A glycine near the start of a helix, its backbone exposed among basic side chains, marked the binding site on the target, a YcfA family protein. All complexes of target and binder described here were modeled, and the binding outcomes were predicted from them rather than measured.

Target sequence: MPKLSPINATKLIEILSKQGFVKIRQNGSHVRLEHPDGRQTSVPVHSGENVRVGLLRKILRDVNISRDEFEKQK

Starting minibinder, 73 residues: MIEKVIKRLEKALKDYTYLEWDYEKDKEIYYVFFDNKKDELLEINIDKDFKKVKVYLEGKEIDFKEVEKVVLN

Backbone model:
Amino acid sequence: MPKLSPINATKLIEILSKQGFVKIRQNGSHVRLEHPDGRQTSVPVHSGENVRVGLLRKILRDVNISRDEFEKQK
Amino acid sequence: MIEKVIKRLEKALKDYTYLEWDYEKDKEIYYVFFDNKKDELLEINIDKDFKKVKVYLEGKEIDFKEVEKVVLN
Repeated sequence: MPKLSPINATKLIEILSKQGFVKIRQNGSHVRLEHPDGRQTSVPVHSGENVRVGLLRKILRDVNISRDEFEKQK
Repeated sequence: MIEKVIKRLEKALKDYTYLEWDYEKDKEIYYVFFDNKKDELLEINIDKDFKKVKVYLEGKEIDFKEVEKVVLN
């Protein structure tokens, strides 16, 4: 299994948007994303910083996207 | 305060390796992440007042007394 690595927050949001997630709001440093089917997550957006692997793993679980599917969408 | 708690957790959780923490202001929750040698993600959610804690292993809520003890006193 390939190991996850940190990813740019804007790129992650783009990937989630292509999967049907919609930005609901940004409150402080976190952007809330929701899918019409009820899935939801929050993505930290800090200037010049990547989303690190711990939080990335949580986000991918929230949205039910496997590491393999995620790597295909990068 | 969160950094002290993390150091205590590192000492207590010998089978886990610390990864990172984050704070989500909207939810008022600290997220603390560890993994183990099986590449399983431990997520520890701590409220801003350090009065409540929830622990998840691979997204499934678990009862983790040692974590509760460290975080809540």

The binder faced the site with three strands and their loops. On strand 1, E20 hydrogen-bonded to the backbone of that glycine, target G54, and of its neighbor L55, while D22 and E24 reached target H30. Strands 2 and 3 laid Y31, F33 and L41 against the target helix, and binder D35, D39 and E58 paired with target arginines. Each trial altered the best design so far, called the baseline.

## Trial 1: E58D

Binder E58, in a loop, met target R61 through packing, a salt bridge and a backbone hydrogen bond. Shortening it to aspartate was predicted to leave binding about the same, and the baseline stayed. D58 made the same contacts, suggesting that the flexible arginine could accommodate either length of acid.

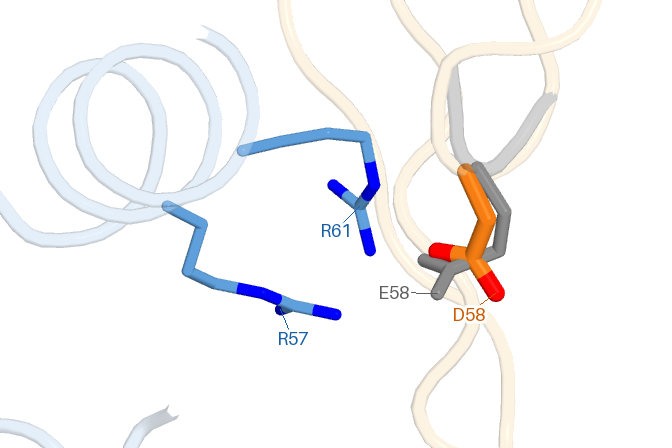
E58D beside target R57 and R61, with the old side chain in gray, the new one in orange and target residues in blue. In every panel, a dashed line is a polar contact in that particular model; the discussion ignores those that don't recur across predictions.

## Trial 2: Y23H

Y23, on strand 1 of the binder, only grazed target H30. Histidine in its place was predicted to weaken binding greatly and was not kept. The variant could not be placed reliably on the target, and so marginal an original contact did not explain a loss of this size.

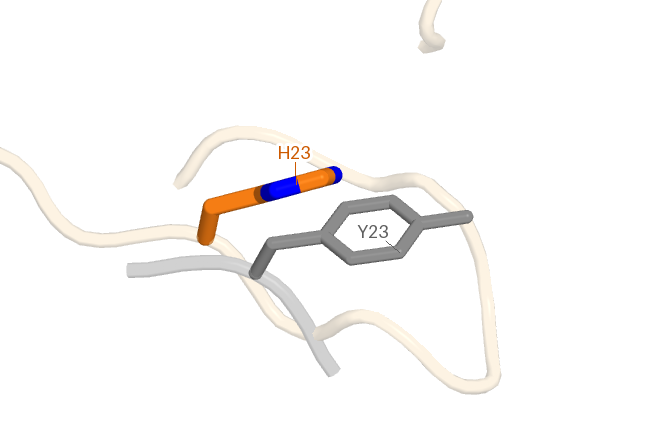
Y23H, with no target residue near enough to be drawn.

## Trial 3: E20K+F33Y

Besides its hydrogen bonds to the target backbone, binder E20 lay against target R52 and G54, while F33 on strand 2 covered target G54, L55 and K58. The pair of changes brought a large predicted loss and was discarded. No dependable model of the complex emerged. Lysine may have been repelled by the basic site, or the added hydroxyl may have crowded the helix, but the effects were not separated.

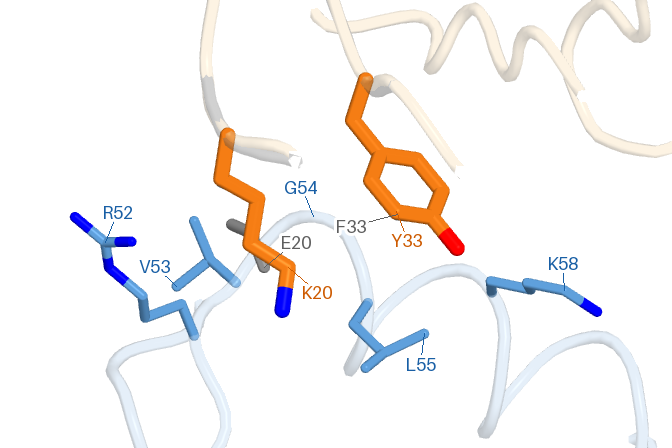
E20K+F33Y laid onto the earlier design's pose, with target R52, V53, G54, L55 and K58.

## Trial 4: L19Y+D26I

Binder L19 on strand 1 lightly brushed target G54 and R57. Loop residue D26 formed a salt bridge with target R25 and both touched and hydrogen-bonded to target N27. Together the changes were expected to hurt severely, and the baseline stood. The binding geometry became uncertain, so the cost could have come from the bulkier ring, the lost acid or both.

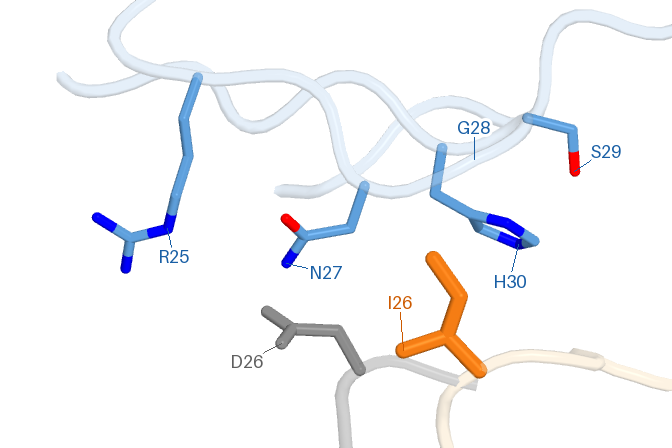
D26I near target R25, N27, G28, S29 and H30.

## Trial 5: Y31M

The ring of binder Y31, on strand 2, rested on target K58. Methionine was predicted to destabilize the complex greatly and was rejected. No trustworthy contacts could be read from the variant. A flat aromatic face probably suited the lysine's long, charged side chain better than a flexible thioether did.

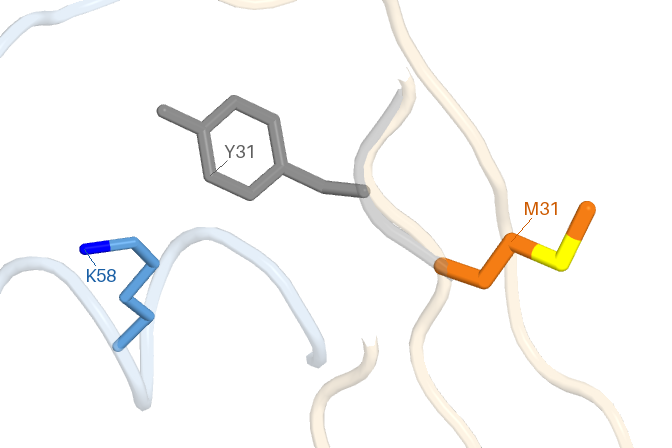
Y31M superposed on the earlier design's pose, next to target K58.

## Trial 6: F33L+E40L

Binder F33 sat over target G54, L55 and K58, whereas E40 on strand 3 scarcely reached target R57. Making both leucine gave a large predicted loss, and neither change was retained. The model did not settle on a reliable arrangement. Losing the ring may have loosened the packing, although removing an acid near a basic surface could also have contributed.

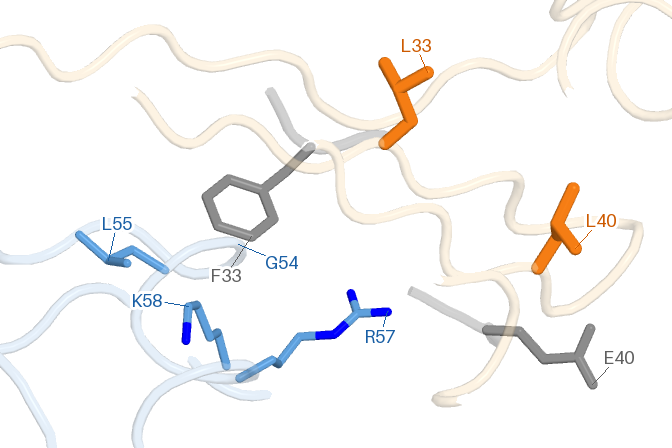
F33L+E40L laid onto the earlier design's pose, with target G54, L55, R57 and K58.

## Trial 7: F33W

This change enlarged only the binder ring covering target G54, L55 and K58. Tryptophan was predicted to weaken binding sharply, so phenylalanine remained. The variant had no well-defined position on the target. Aromatic character alone was apparently insufficient, and a space closely fitted to phenylalanine would be consistent with the tyrosine and leucine variants as well.

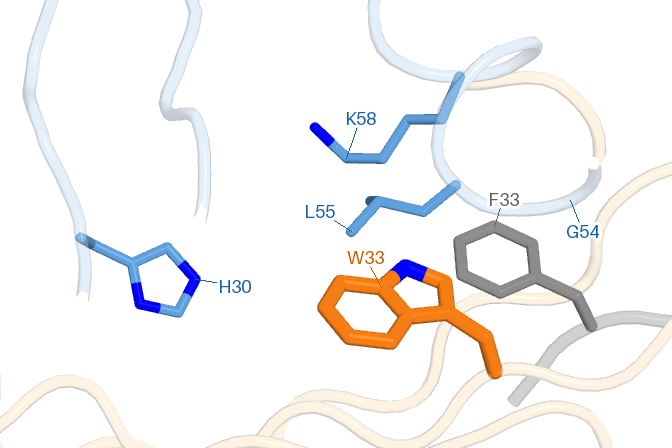
F33W with target H30, G54, L55 and K58.

## Trial 8: K25E

K25, in a binder loop, had no lasting contact with the target. Reversing its charge was predicted to strengthen binding, and K25E entered the baseline. The glutamate hydrogen-bonded to target S29 and H30. These bonds probably contributed, as may the exchange of a positive charge for a negative one near a basic target.

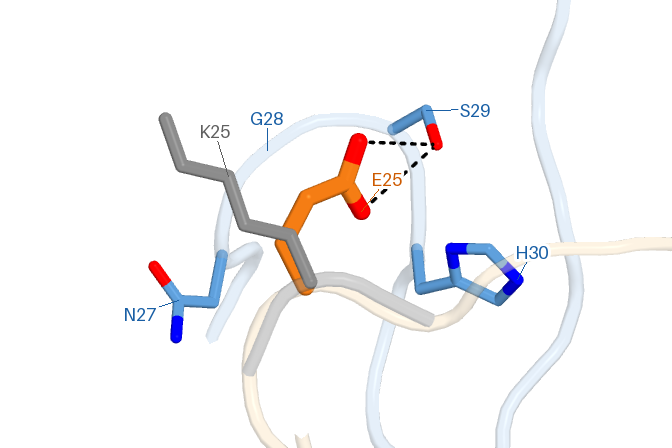
K25E beside target N27, G28, S29 and H30.

## Trial 9: E58W

In the new baseline, binder E58 formed salt bridges with target R57 and R61 and retained its packing and backbone hydrogen bond with R61. Tryptophan was expected to hurt badly and was not adopted. W58 only skimmed the arginines. Elsewhere, binder E20 and E43 gained salt bridges to target R52 and R61, respectively, but binder K27 approached the like-charged target K58, and E25 lost its bond to target H30. Given the tolerance for aspartate, the position appeared to need an acid.

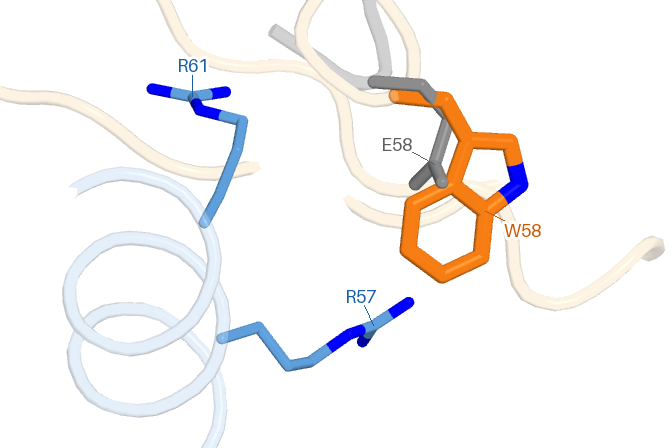
E58W with target R57 and R61.

## Trial 10: G59D

The next binder loop residue, G59, made only glancing contact with target R61. Aspartate there was predicted to destabilize the complex, and glycine was kept. D59 did form salt bridges with target R57 and R61, but contacts shifted elsewhere. Binder E24 left target H30, packed against S42 and paired with K58, coming close to the like-charged target D62. Binder E20 lost its packing on target G54, and E25 its bond to target H30. This rearrangement seemingly cost more than the new ion pairs returned.

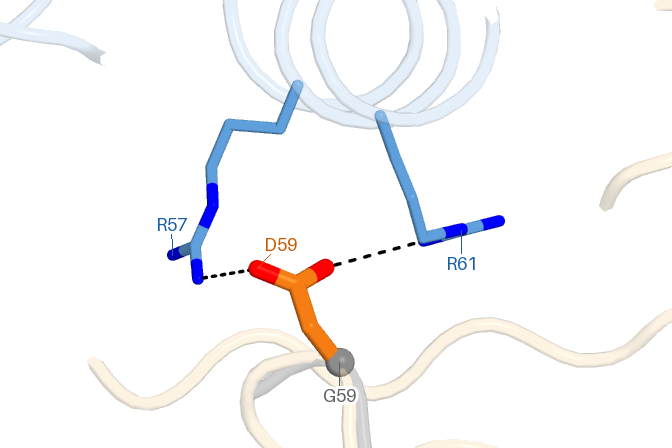
G59D near target R57 and R61, with the old binder laid onto the new pose.

## Trial 11: E20D+D22N

On strand 1, binder E20 touched target R52 and G54 and bonded to the backbone of G54 and L55. Binder D22 hydrogen-bonded to target H30 and leaned on L55. The combination gave a predicted gain and became the baseline.

D20 preserved the glutamate's contacts, while N22 lay against target P44 and L55 without the H30 bond. Binder L19 now packed against target G54, the backbone of Y23 bonded to target H30, and E43 paired with target K58. Binder E25 lost its H30 bond and D26 its bridge to target R25, but binder K27 no longer sat near the like-charged target R32. A shorter acid capping the helix may have let the strand settle closer, though neither change was tested alone.

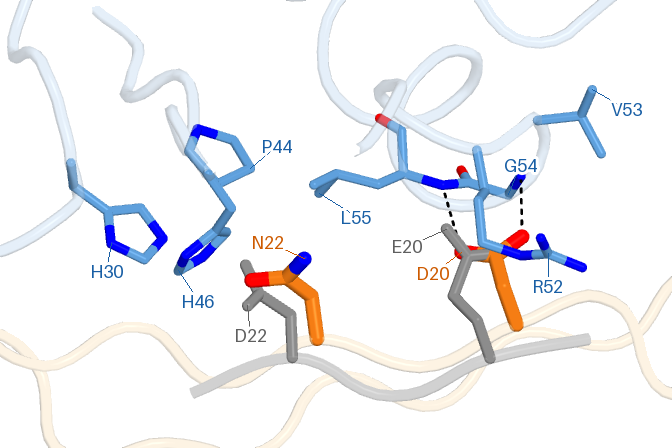
E20D+D22N among target H30, P44, H46, R52, V53, G54 and L55.

## Trial 12: L41G+E43R

On strand 3, binder L41 lay across target R57 and K58, and E43 both touched K58 and formed a salt bridge with it. These changes were predicted to weaken binding greatly and were dropped. G41 hardly reached R57, and R43 kept the packing without the salt bridge. Binder L19 and D20 came away from target G54 and D39 lost its backbone bond to target R57, although D20 gained a bridge to target R52. Lost hydrophobic bulk and reversed charge were both plausible causes.

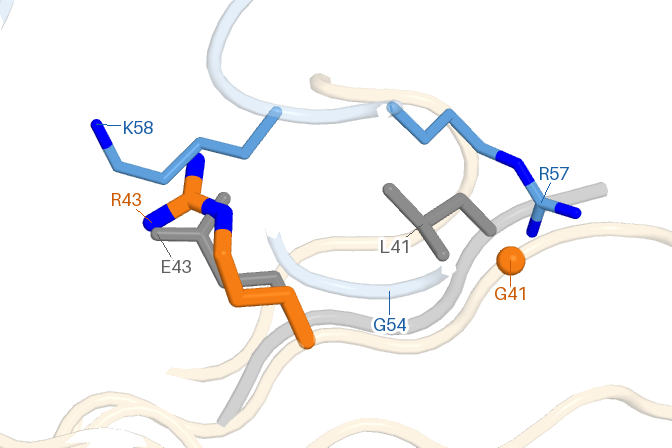
L41G+E43R with target G54, R57 and K58.

## Trial 13: D26M

Binder D26 by now engaged only target N27, through packing and a hydrogen bond. Methionine was expected neither to help nor to hurt appreciably, and the baseline was unchanged. M26 rested against target N27 and R32, while binder E25 bonded to target S29 and touched H30. The new contacts may simply have offset the lost hydrogen bond.

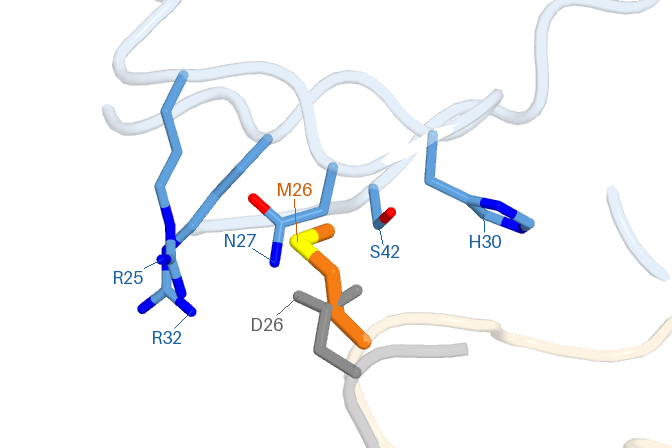
D26M near target R25, N27, H30, R32 and S42.

## Trial 14: E24Y

Binder E24 on strand 1 lay against target H30 and hydrogen-bonded to target S42. Tyrosine was predicted to stabilize the complex and was carried forward. Y24 packed against target H30, S42 and L55 and hydrogen-bonded to the S42 backbone. Binder Y23 lost its backbone bond to H30, and D26 let go of target N27. The ring probably covered this partly nonpolar patch better than glutamate while still offering a polar group.

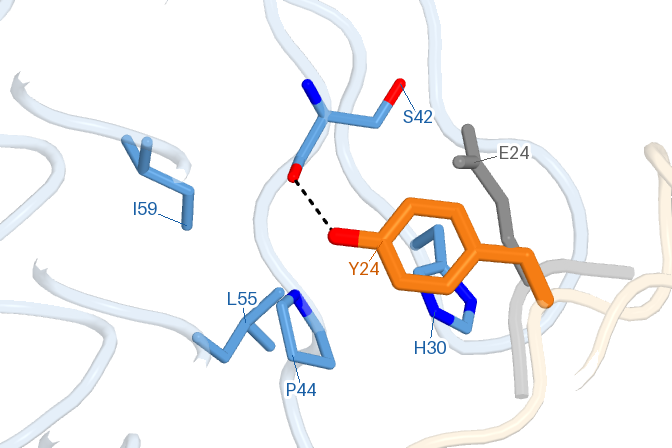
E24Y with target H30, S42, P44, L55 and I59.

## Trial 15: E58D

In this baseline, binder E58 bridged to target R57 and R61, with packing and a backbone hydrogen bond at R61. Aspartate was predicted to make little difference and was not adopted. D58 kept every contact with R61 but lost the R57 bridge, implying that R61 was the more important partner.

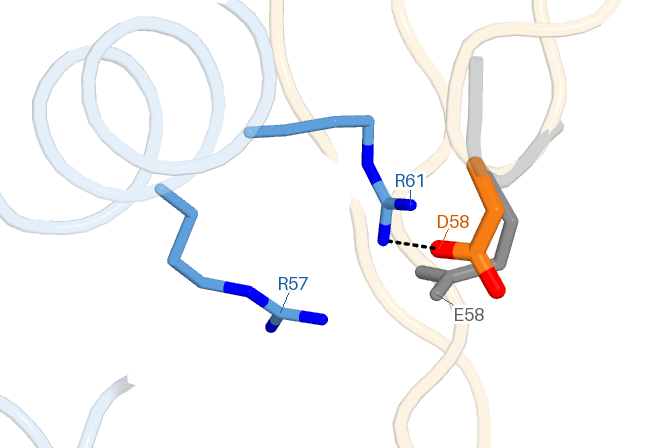
E58D alongside target R57 and R61.

## Trial 16: L41Q

Binder L41 supplied nonpolar packing against target R57 and K58. Glutamine brought a predicted loss, so leucine stayed. Q41 still touched R57 and hydrogen-bonded to target R61 and the G54 backbone, but no longer packed against K58. Binder L19 lost its packing on G54, D20 its bond to the target L55 backbone, and E58 its backbone bond to R61. The new polar contacts apparently displaced more useful ones.

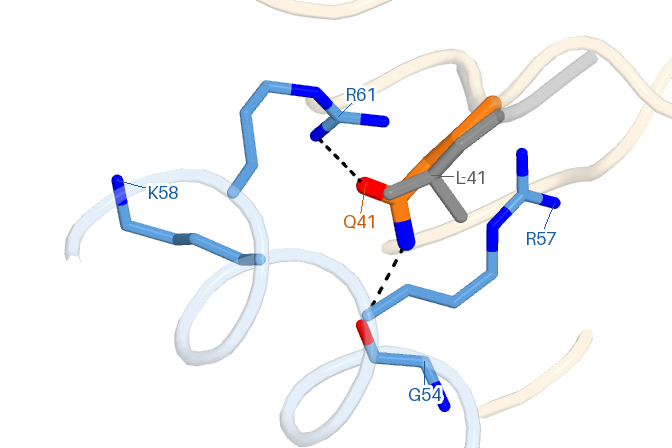
L41Q with target G54, R57, K58 and R61.

## The final design and the target's preferences

The best design carried E20D+D22N+E24Y+K25E and was predicted to bind far more strongly than the starting one, with a confidently modeled interface.

Final sequence: MIEKVIKRLEKALKDYTYLDWNYYEDKEIYYVFFDNKKDELLEINIDKDFKKVKVYLEGKEIDFKEVEKVVLN

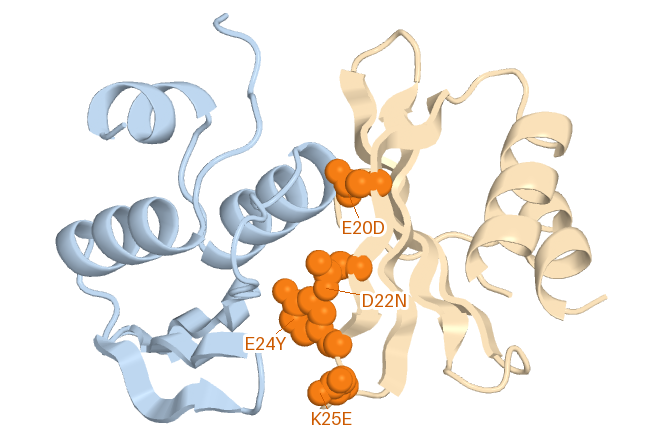
The whole final complex, with the target in pale blue, the binder in pale orange and side chains that differ from the start as orange spheres.

The predictions favored close packing around target G54, L55 and K58, bordered by acids. Phenylalanine at binder position 33, tyrosine at 31 and leucine at 41 covered the helix, and tyrosine at 24 extended the packing to target H30 and S42. Aspartate at 20, favored together with asparagine at 22, bonded to the backbone of target V53, G54 and L55 in the final model. Around these, binder D35 and D39 paired with target R57, D39 also with R67, E43 with K58, and an acid of either length at 58 with R61. Glutamate was preferred to lysine at binder position 25, although its direct contacts did not persist, and position 26 tolerated methionine.

The predictions disfavored replacing binder Y31 or F33, histidine in place of Y23, a polar side chain at 41, a bulky aromatic at 58 and aspartate in place of G59. Both variants that turned an interface acid into a base also fared poorly, though each included a second change. Added salt bridges and hydrogen bonds did not by themselves ensure a predicted gain, particularly when packing on target G54 was lost.